Student: The target is the sulfurtransferase complex subunit TusB from a Candidatus Bathyarchaeota archaeon.

Target sequence: MNILGGVFLTDLLYFVTEKDPACITLASAHKNVDVGICLLQDAVYLGVQRQKDGAFNAAVKSGIPIYAAKRDVNLRGLEKLINSEIKLLDYSEIIDLVIKYNRVINM

Starting minibinder: DDNENRPLSKEEIIRLIAELLKEAGLSEDTREFLFLIALAHLKNEFGISGITKSNIRSAVKYYVDLYKKEQQ

Backbone model:
């Protein structure tokens, strides 16, 4: 529901830190709220594996921007495996996301 | 102390969080992760304009202590 009666581009940013696709499903469940997902730590693996449940695919299909910490991807050797729909961000860019979004939820 | 409760610039916020995490003796990977988590918490609780040295110290201490408990 749009409190201000318009489209909000940066309402909720989810930091997903665990390798649990249910976190993607929960972040994607919002209606009329502009959600972003930022994968950190082991959650970057969610951007690599083909999930039977389709939580990642459903989020992308809904137009939800999915980001991942480039450092976490690199430390795990996932650079060439990470889904191309994911925007790899350096540390400074993730800080800018935190400032840009109205709220940030740590999952 | 008035210095502890004044508004901080973005650069001051970044610098102080990073400094406190480095003082805690954590690896670079852990410091980067806890930095992002602490910053998100501070923004949610206070807004960027409400972040002060006082609440940074409290937030960093909280997350460092939580992390160390999880390490058992």
């Amino acid at each position: 529901m749009n409190i201000l009666g318009g489209v909000f581009l940066t309402d909720l940013l989810y930091f997903v830190t665990e390798k649990d696709p249910a976190c993607i499903t929960l972040a994607s469940a919002h209606k009329n709220v502009d959600v972003g997902i930022c994968l950190l730590q082991d959650a970057v693996y969610l951007g690599v594996q083909r999930q039977k449940d389709g939580a990642f695919n459903a989020a992308v299909k809904s137009g939800i921007p999915i980001y991942a910490a480039k450092r976490d991807v690199n430390l795990r050797g996932l650079e060439k495996l990470i889904n191309s729909e994911i925007k790899l961000l350096d540390y400074s860019e993730i800080i800018d996301l935190v400032i840009k979004y109205n709220r940030v939820i740590n999952m | 102390d008035d210095n502890e409760n004044r508004p901080l610039s973005k650069e001051e916020i970044i610098r102080l969080i990073a400094e406190l995490l480095k003082e805690a003796g954590l690896s670079e990977d852990t410091r980067e992760f806890l930095f992002l988590i602490a910053l998100a918490h501070l923004k949610n609780e206070f807004g960027i304009s409400g972040i002060t040295k006082s609440n940074i110290r409290s937030a960093v201490k909280y997350y460092v202590d939580l992390y160390k408990k999880e390490q058992q």

All structures here are modelled, so every effect on binding is a prediction rather than a measurement.

Is the binder mutation L39K expected to enhance or reduce affinity?

Tutor: It is expected to reduce it sharply. L39, on the binder's second helix, rests against the target's V98, while the lysine candidate has no reliable docking position. A charge is probably poorly tolerated on this nonpolar patch. The starting design remains the incumbent.

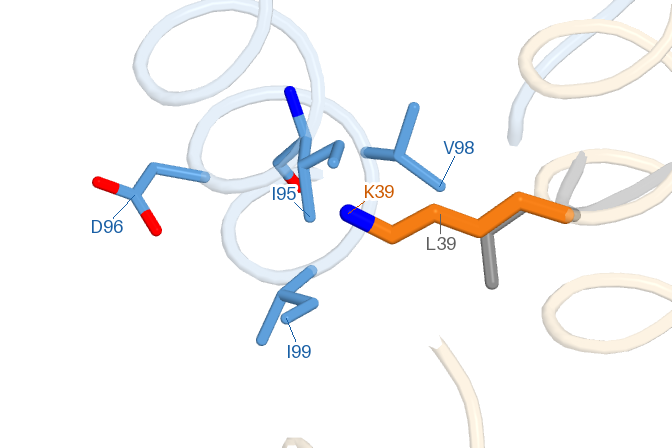
L39K laid onto the earlier design's pose near target I95, D96, V98 and I99, with the old side chain gray, the new one orange and target residues blue. These views use one predicted model apiece and draw its polar contacts as dashes; only those that persist from model to model count as bonds in the text.

Student: How does L39F fare against the incumbent?

Tutor: Far better, in the predictions. Leucine reaches only the target's V98, whereas phenylalanine spans I95, V98 and I99, so the larger ring seems to cover this hydrophobic surface more fully. Nearby contacts shift too: binder N44 gains target R103, while binder I37 and A40 lose N106 and F15, respectively. This candidate becomes the incumbent.

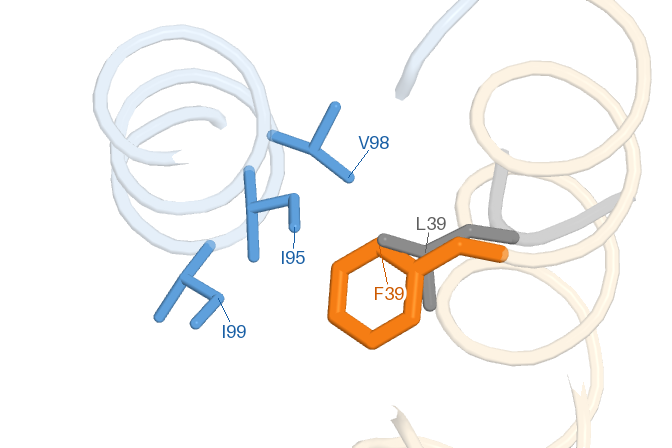
L39F beside target I95, V98 and I99.

Student: With E28R and K43Y together, would binding suffer?

Tutor: Yes, predicted binding suffers. Both sit on helix 2. E28 forms a salt bridge with the target's R71, which R28 replaces with two neighbouring positive charges. K43 hydrogen-bonds to the target backbone at V98, Y101 and N102; tyrosine bonds at I99 and Y101 instead. Either mutation could be responsible, and neither is kept.

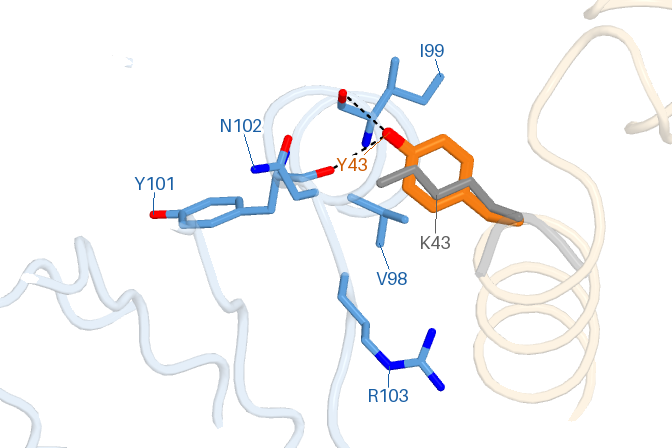
K43Y beside target V98, I99, Y101, N102 and R103.

Student: Is L36M favourable for binding?

Tutor: No, it is predicted to be strongly unfavourable. L36, on helix 2, nestles among the target's F15, L40, Y91 and I94. Methionine retains only Y91 and I94. Both side chains are hydrophobic, so the branched shape of leucine probably matters. L36 stays.

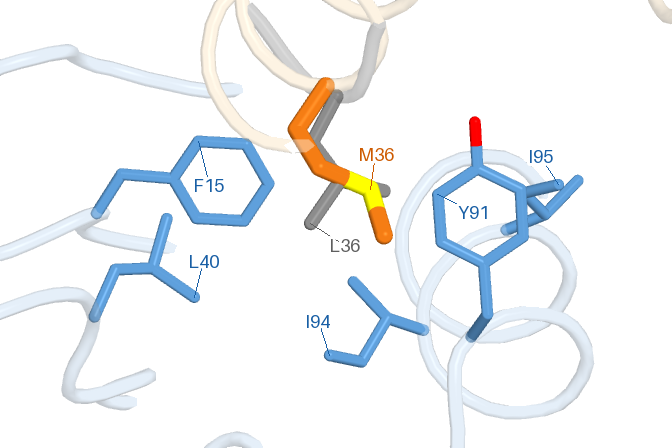
L36M among target F15, L40, Y91, I94 and I95.

Student: Does a candidate with E32D and L36A gain or lose affinity?

Tutor: It loses a great deal of predicted affinity. At position 32 on helix 2, aspartate preserves the salt bridge to target R71 and the contact with Y91, though it no longer packs against R71. Alanine only grazes target F15, I94 and I95. Emptying the space leucine fills is the likelier cause, but the mutations are not separated. Both are dropped.

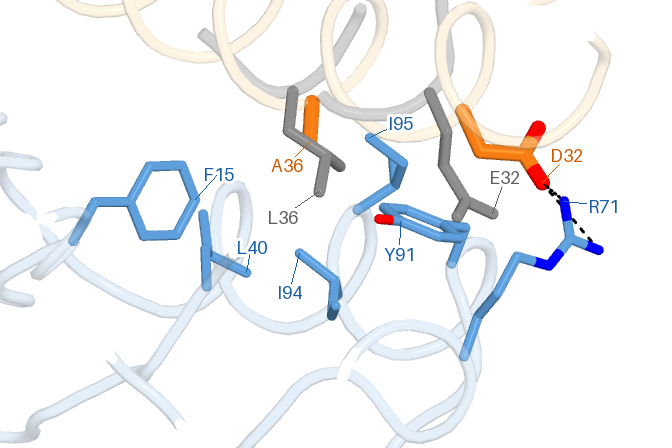
L36A and E32D with target F15, L40, R71, Y91, I94 and I95.

Student: Should F33E bind worse than the incumbent?

Tutor: Yes, the model puts it far behind. F33, on helix 2, lies across the target's T17, L40 and Q41, while glutamate just brushes Q41. Binder D29 moves away from the like-charged target D72, but that apparently cannot offset losing the ring's broad contact. F33 stays.

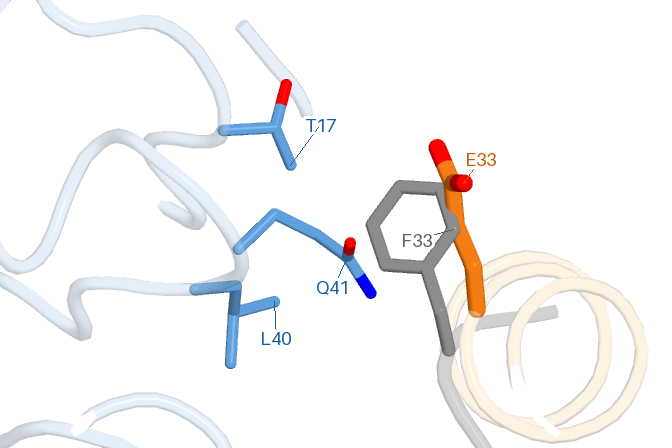
F33E near target T17, L40 and Q41.

Student: Are E32Q and L36F together expected to enhance or reduce affinity?

Tutor: They are expected to reduce it. Neutral glutamine still touches the target's Y91 but gives up the salt bridge with R71. Phenylalanine at 36 keeps target F15, Y91 and I94 yet misses L40, so a bigger side chain need not reach more. Either loss could matter, and the incumbent stands.

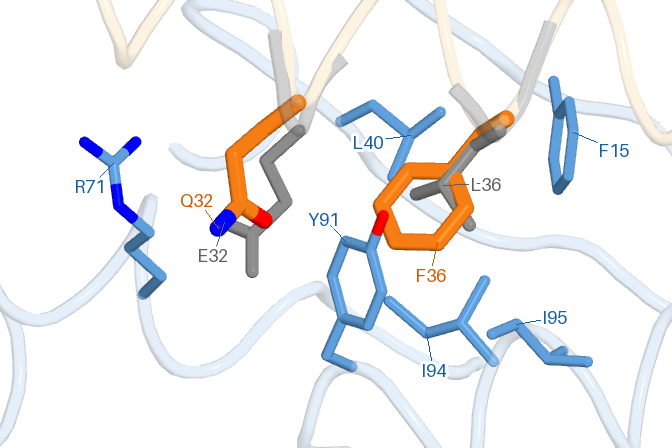
L36F and E32Q with target F15, L40, R71, Y91, I94 and I95.

Student: How does the candidate with K10Y and K43R fare?

Tutor: It is predicted to fare far worse, with no dependable bound arrangement. In the incumbent, K10 on helix 1 pairs with the target's D96 and leans on I99. Tyrosine cannot form that salt bridge. Arginine keeps the charge at 43, but its broader tip may fit the target backbone differently. Their effects cannot be disentangled, and both lysines stay.

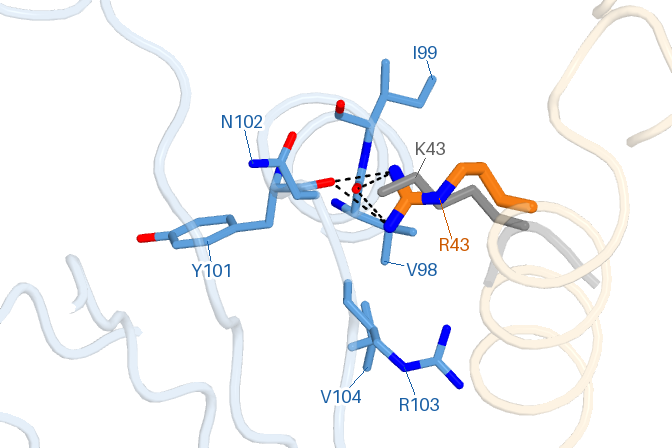
K43R near target V98, I99, Y101, N102, R103 and V104.

Student: Would N44G make binding suffer?

Tutor: Yes, severely, according to the model. N44, on helix 2, sits against the target's R103 and V104 and hydrogen-bonds to the V104 backbone. Glycine makes no lasting contact, and binder K43 also loses its bond to target V98, although binder I37 picks up N106. Asparagine probably anchors this part of the helix, which glycine may also loosen. N44 is retained.

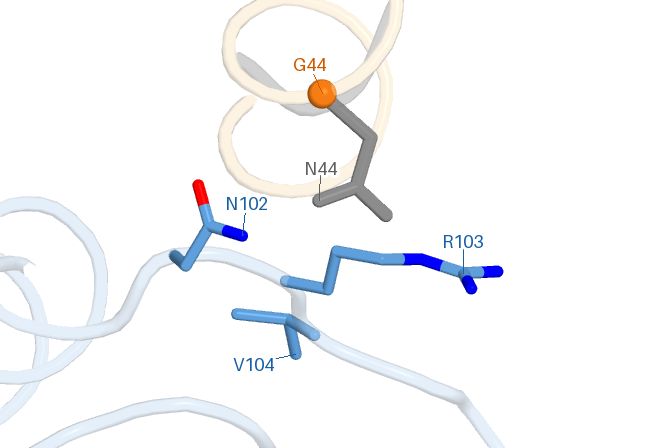
N44G beside target N102, R103 and V104.

Student: Is E11K a favourable mutation?

Tutor: It is predicted to be neutral. Position 11 is on helix 1, and neither glutamate nor lysine there touches the target consistently, which may be why reversing the charge matters so little. The incumbent keeps E11.

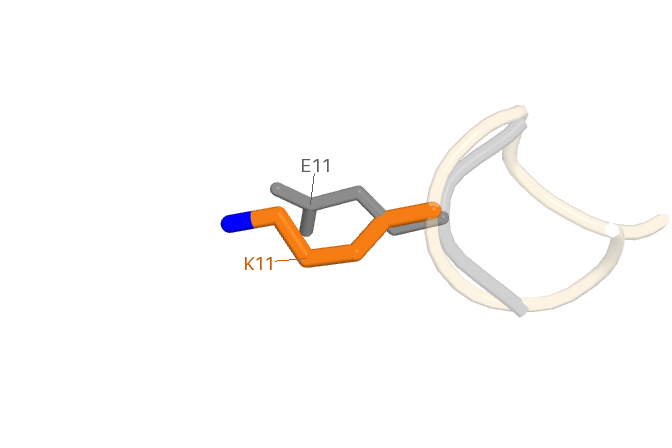
E11K, with no target residue close enough to be drawn.

Student: Do I37L and N55H together lose or gain affinity?

Tutor: They gain predicted affinity. I37, on helix 2, contacts the target's F15, while leucine only skims F15 and N106. Binder A40, however, recovers its contact with F15. Position 55, on helix 3, has no persistent target contact with either side chain. The helix may settle a little differently, but the contacts do not clearly explain the gain, and neither mutation can take sole credit. Both join L39F in the new incumbent.

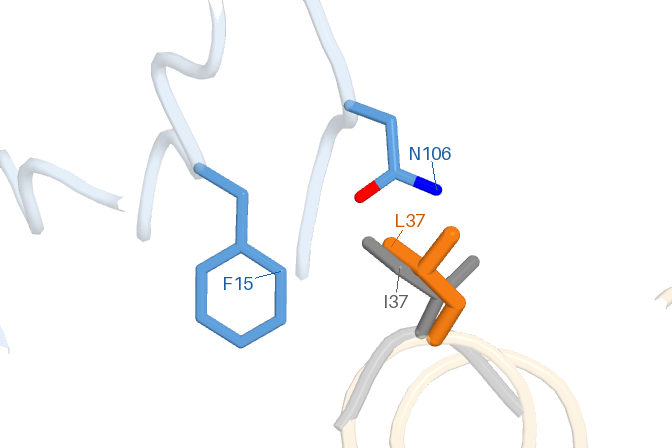
I37L near target F15 and N106.

Student: On this background, should F33E bind worse than the incumbent?

Tutor: Yes, it is expected to bind far worse. Glutamate again trades the ring's packing on target T17, L40 and Q41 for a faint touch on Q41. Binder L36 also loses target F15, though binder L37 now rests on N106. The ring may help seat its neighbour as well, and it stays.

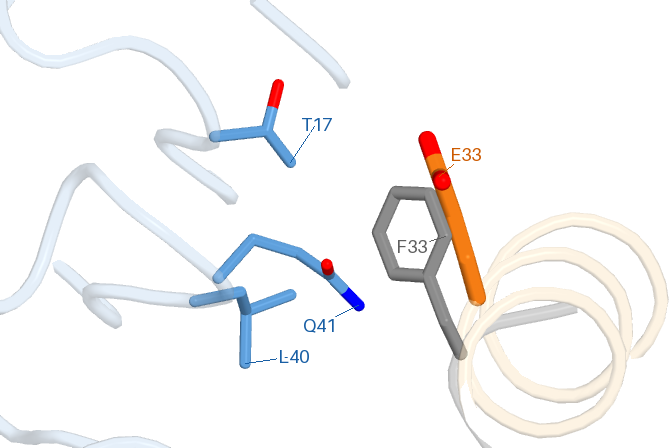
F33E beside target T17, L40 and Q41.

Student: Is the reversion F39L expected to enhance or reduce affinity?

Tutor: A large reduction is expected. Leucine holds the target's I95 and V98 but falls short of I99. Binder I14, E32 and A40 also lose their packing against target I95, R71 and F15, respectively. This suggests that the ring steadies the wider interface, and F39 is kept.

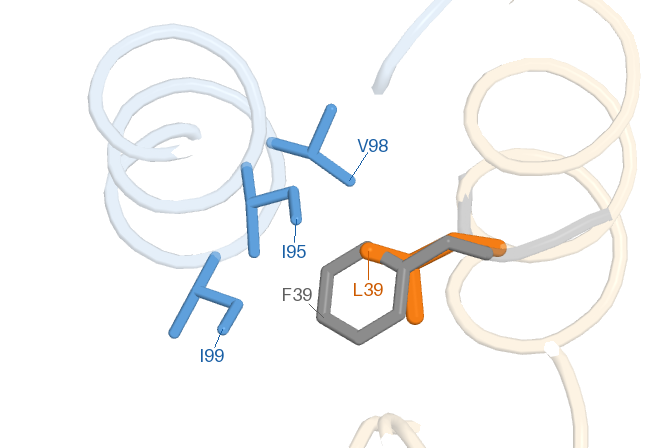
F39L against target I95, V98 and I99.

Student: How do F33E and H41Y fare together?

Tutor: Far worse than the incumbent, as modelled. Here E33 hydrogen-bonds to the target's Q41 and lies against it, but T17 and L40 are abandoned, and binder L36 loses target F15. The binder's own position 41, on helix 2, has no regular target contact before or after. Given how F33E behaves alone, the polar bond seems a poor substitute for the ring. Neither mutation is adopted.

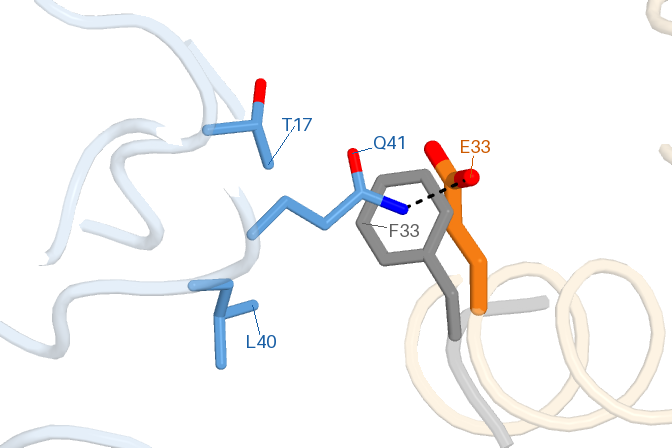
F33E with target T17, L40 and Q41.

Student: If I14L is combined with F33E, would binding suffer?

Tutor: Yes, predicted binding drops steeply. Position 14, on helix 1, touches the target's I95 as either isoleucine or leucine. E33 meets only Q41, leaving target T17 and L40 without the ring. F33E alone is enough for a large loss, so this says little about I14L. The incumbent is unchanged.

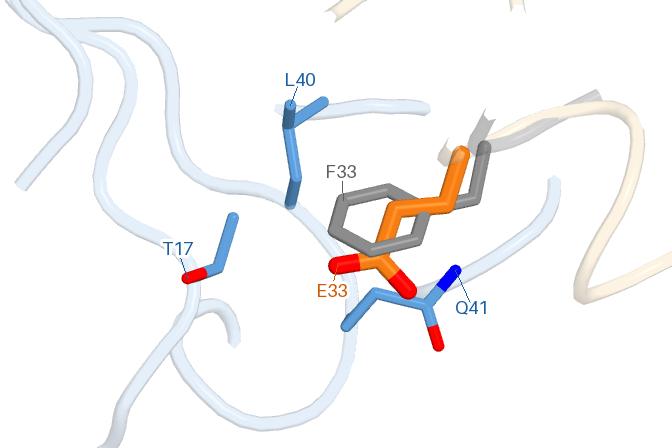
F33E next to target T17, L40 and Q41.

Student: Is the pair D2N and F39L favourable?

Tutor: No, it is computed to be very unfavourable. Position 2 lies in a loop and makes no stable target contact either way. Leucine at 39 again misses the target's I99, while binder A40 loses target F15 and binder K43 loses its bond to the V98 backbone. This resembles F39L alone, which is the probable cause. Both mutations are discarded.

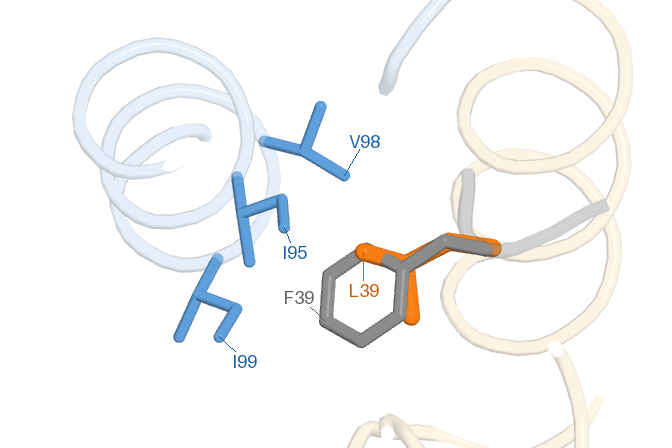
F39L near target I95, V98 and I99.

Student: Does a candidate with F33E and L36V lose or gain affinity?

Tutor: It loses heavily in predicted affinity, and the model cannot place it on the target with confidence. In the incumbent, F33 and L36 both touch the target's L40 and between them cover F15, T17, Q41, Y91 and I94. Charging one and shortening the other plausibly undermines that whole patch, though valine's own share is unknown. The incumbent stands.

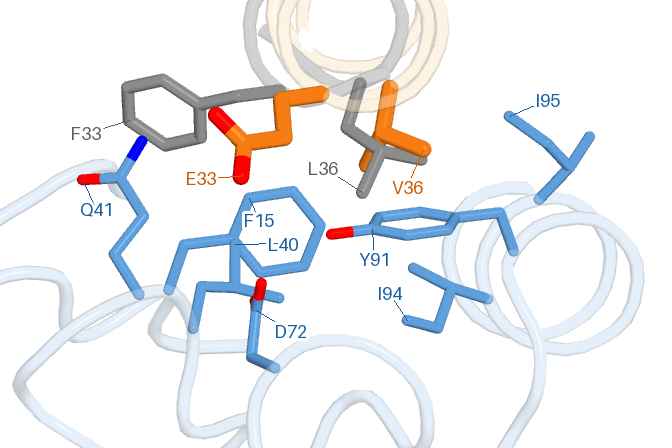
L36V and F33E with target F15, L40, Q41, D72, Y91, I94 and I95.

Student: Which design comes out best overall?

Tutor: The one carrying I37L, L39F and N55H. It is predicted to bind far better than the starting design, with a confidently modelled interface.

Final sequence: DDNENRPLSKEEIIRLIAELLKEAGLSEDTREFLFLLAFAHLKNEFGISGITKSHIRSAVKYYVDLYKKEQQ

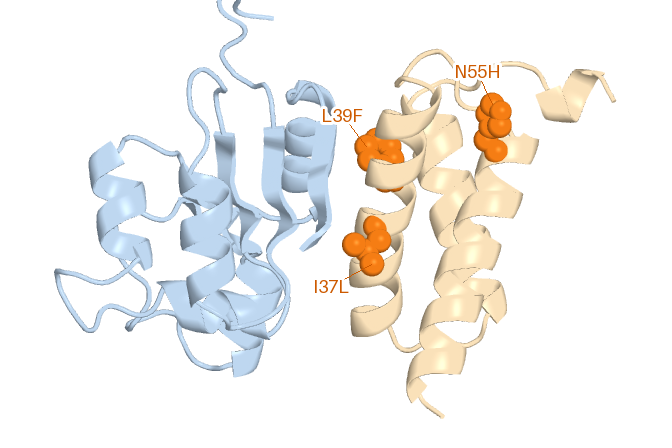
The whole final complex, with the target pale blue, the binder pale orange and the side chains that differ from the start as orange spheres.

Student: What does this target want from a binder?

Tutor: The predictions favor a hydrophobic face on helix 2, with each side chain matched to its site. They favor phenylalanine at 39 across target I95, V98 and I99, leucine at 36 among F15, L40, Y91 and I94, and phenylalanine at 33 over T17, L40 and Q41. Binder F35, A40, I14 and I48 add nonpolar packing, though their individual importance is untested.

Around that core, the models favor asparagine at 44, bonded to the target's V104 backbone. They also support keeping acidic E28 and E32 beside target R71, K10 beside target D96, and K43 against the backbone at target V98, Y101 and N102, although these four change only in paired mutations. L37 and H55 are favored as a pair, for unclear reasons.

The predictions argue against charge at binder positions 33 or 39, shrinking F39 to leucine, and glycine at 44. They also caution against replacing L36, since even the similarly hydrophobic methionine is predicted to weaken binding greatly.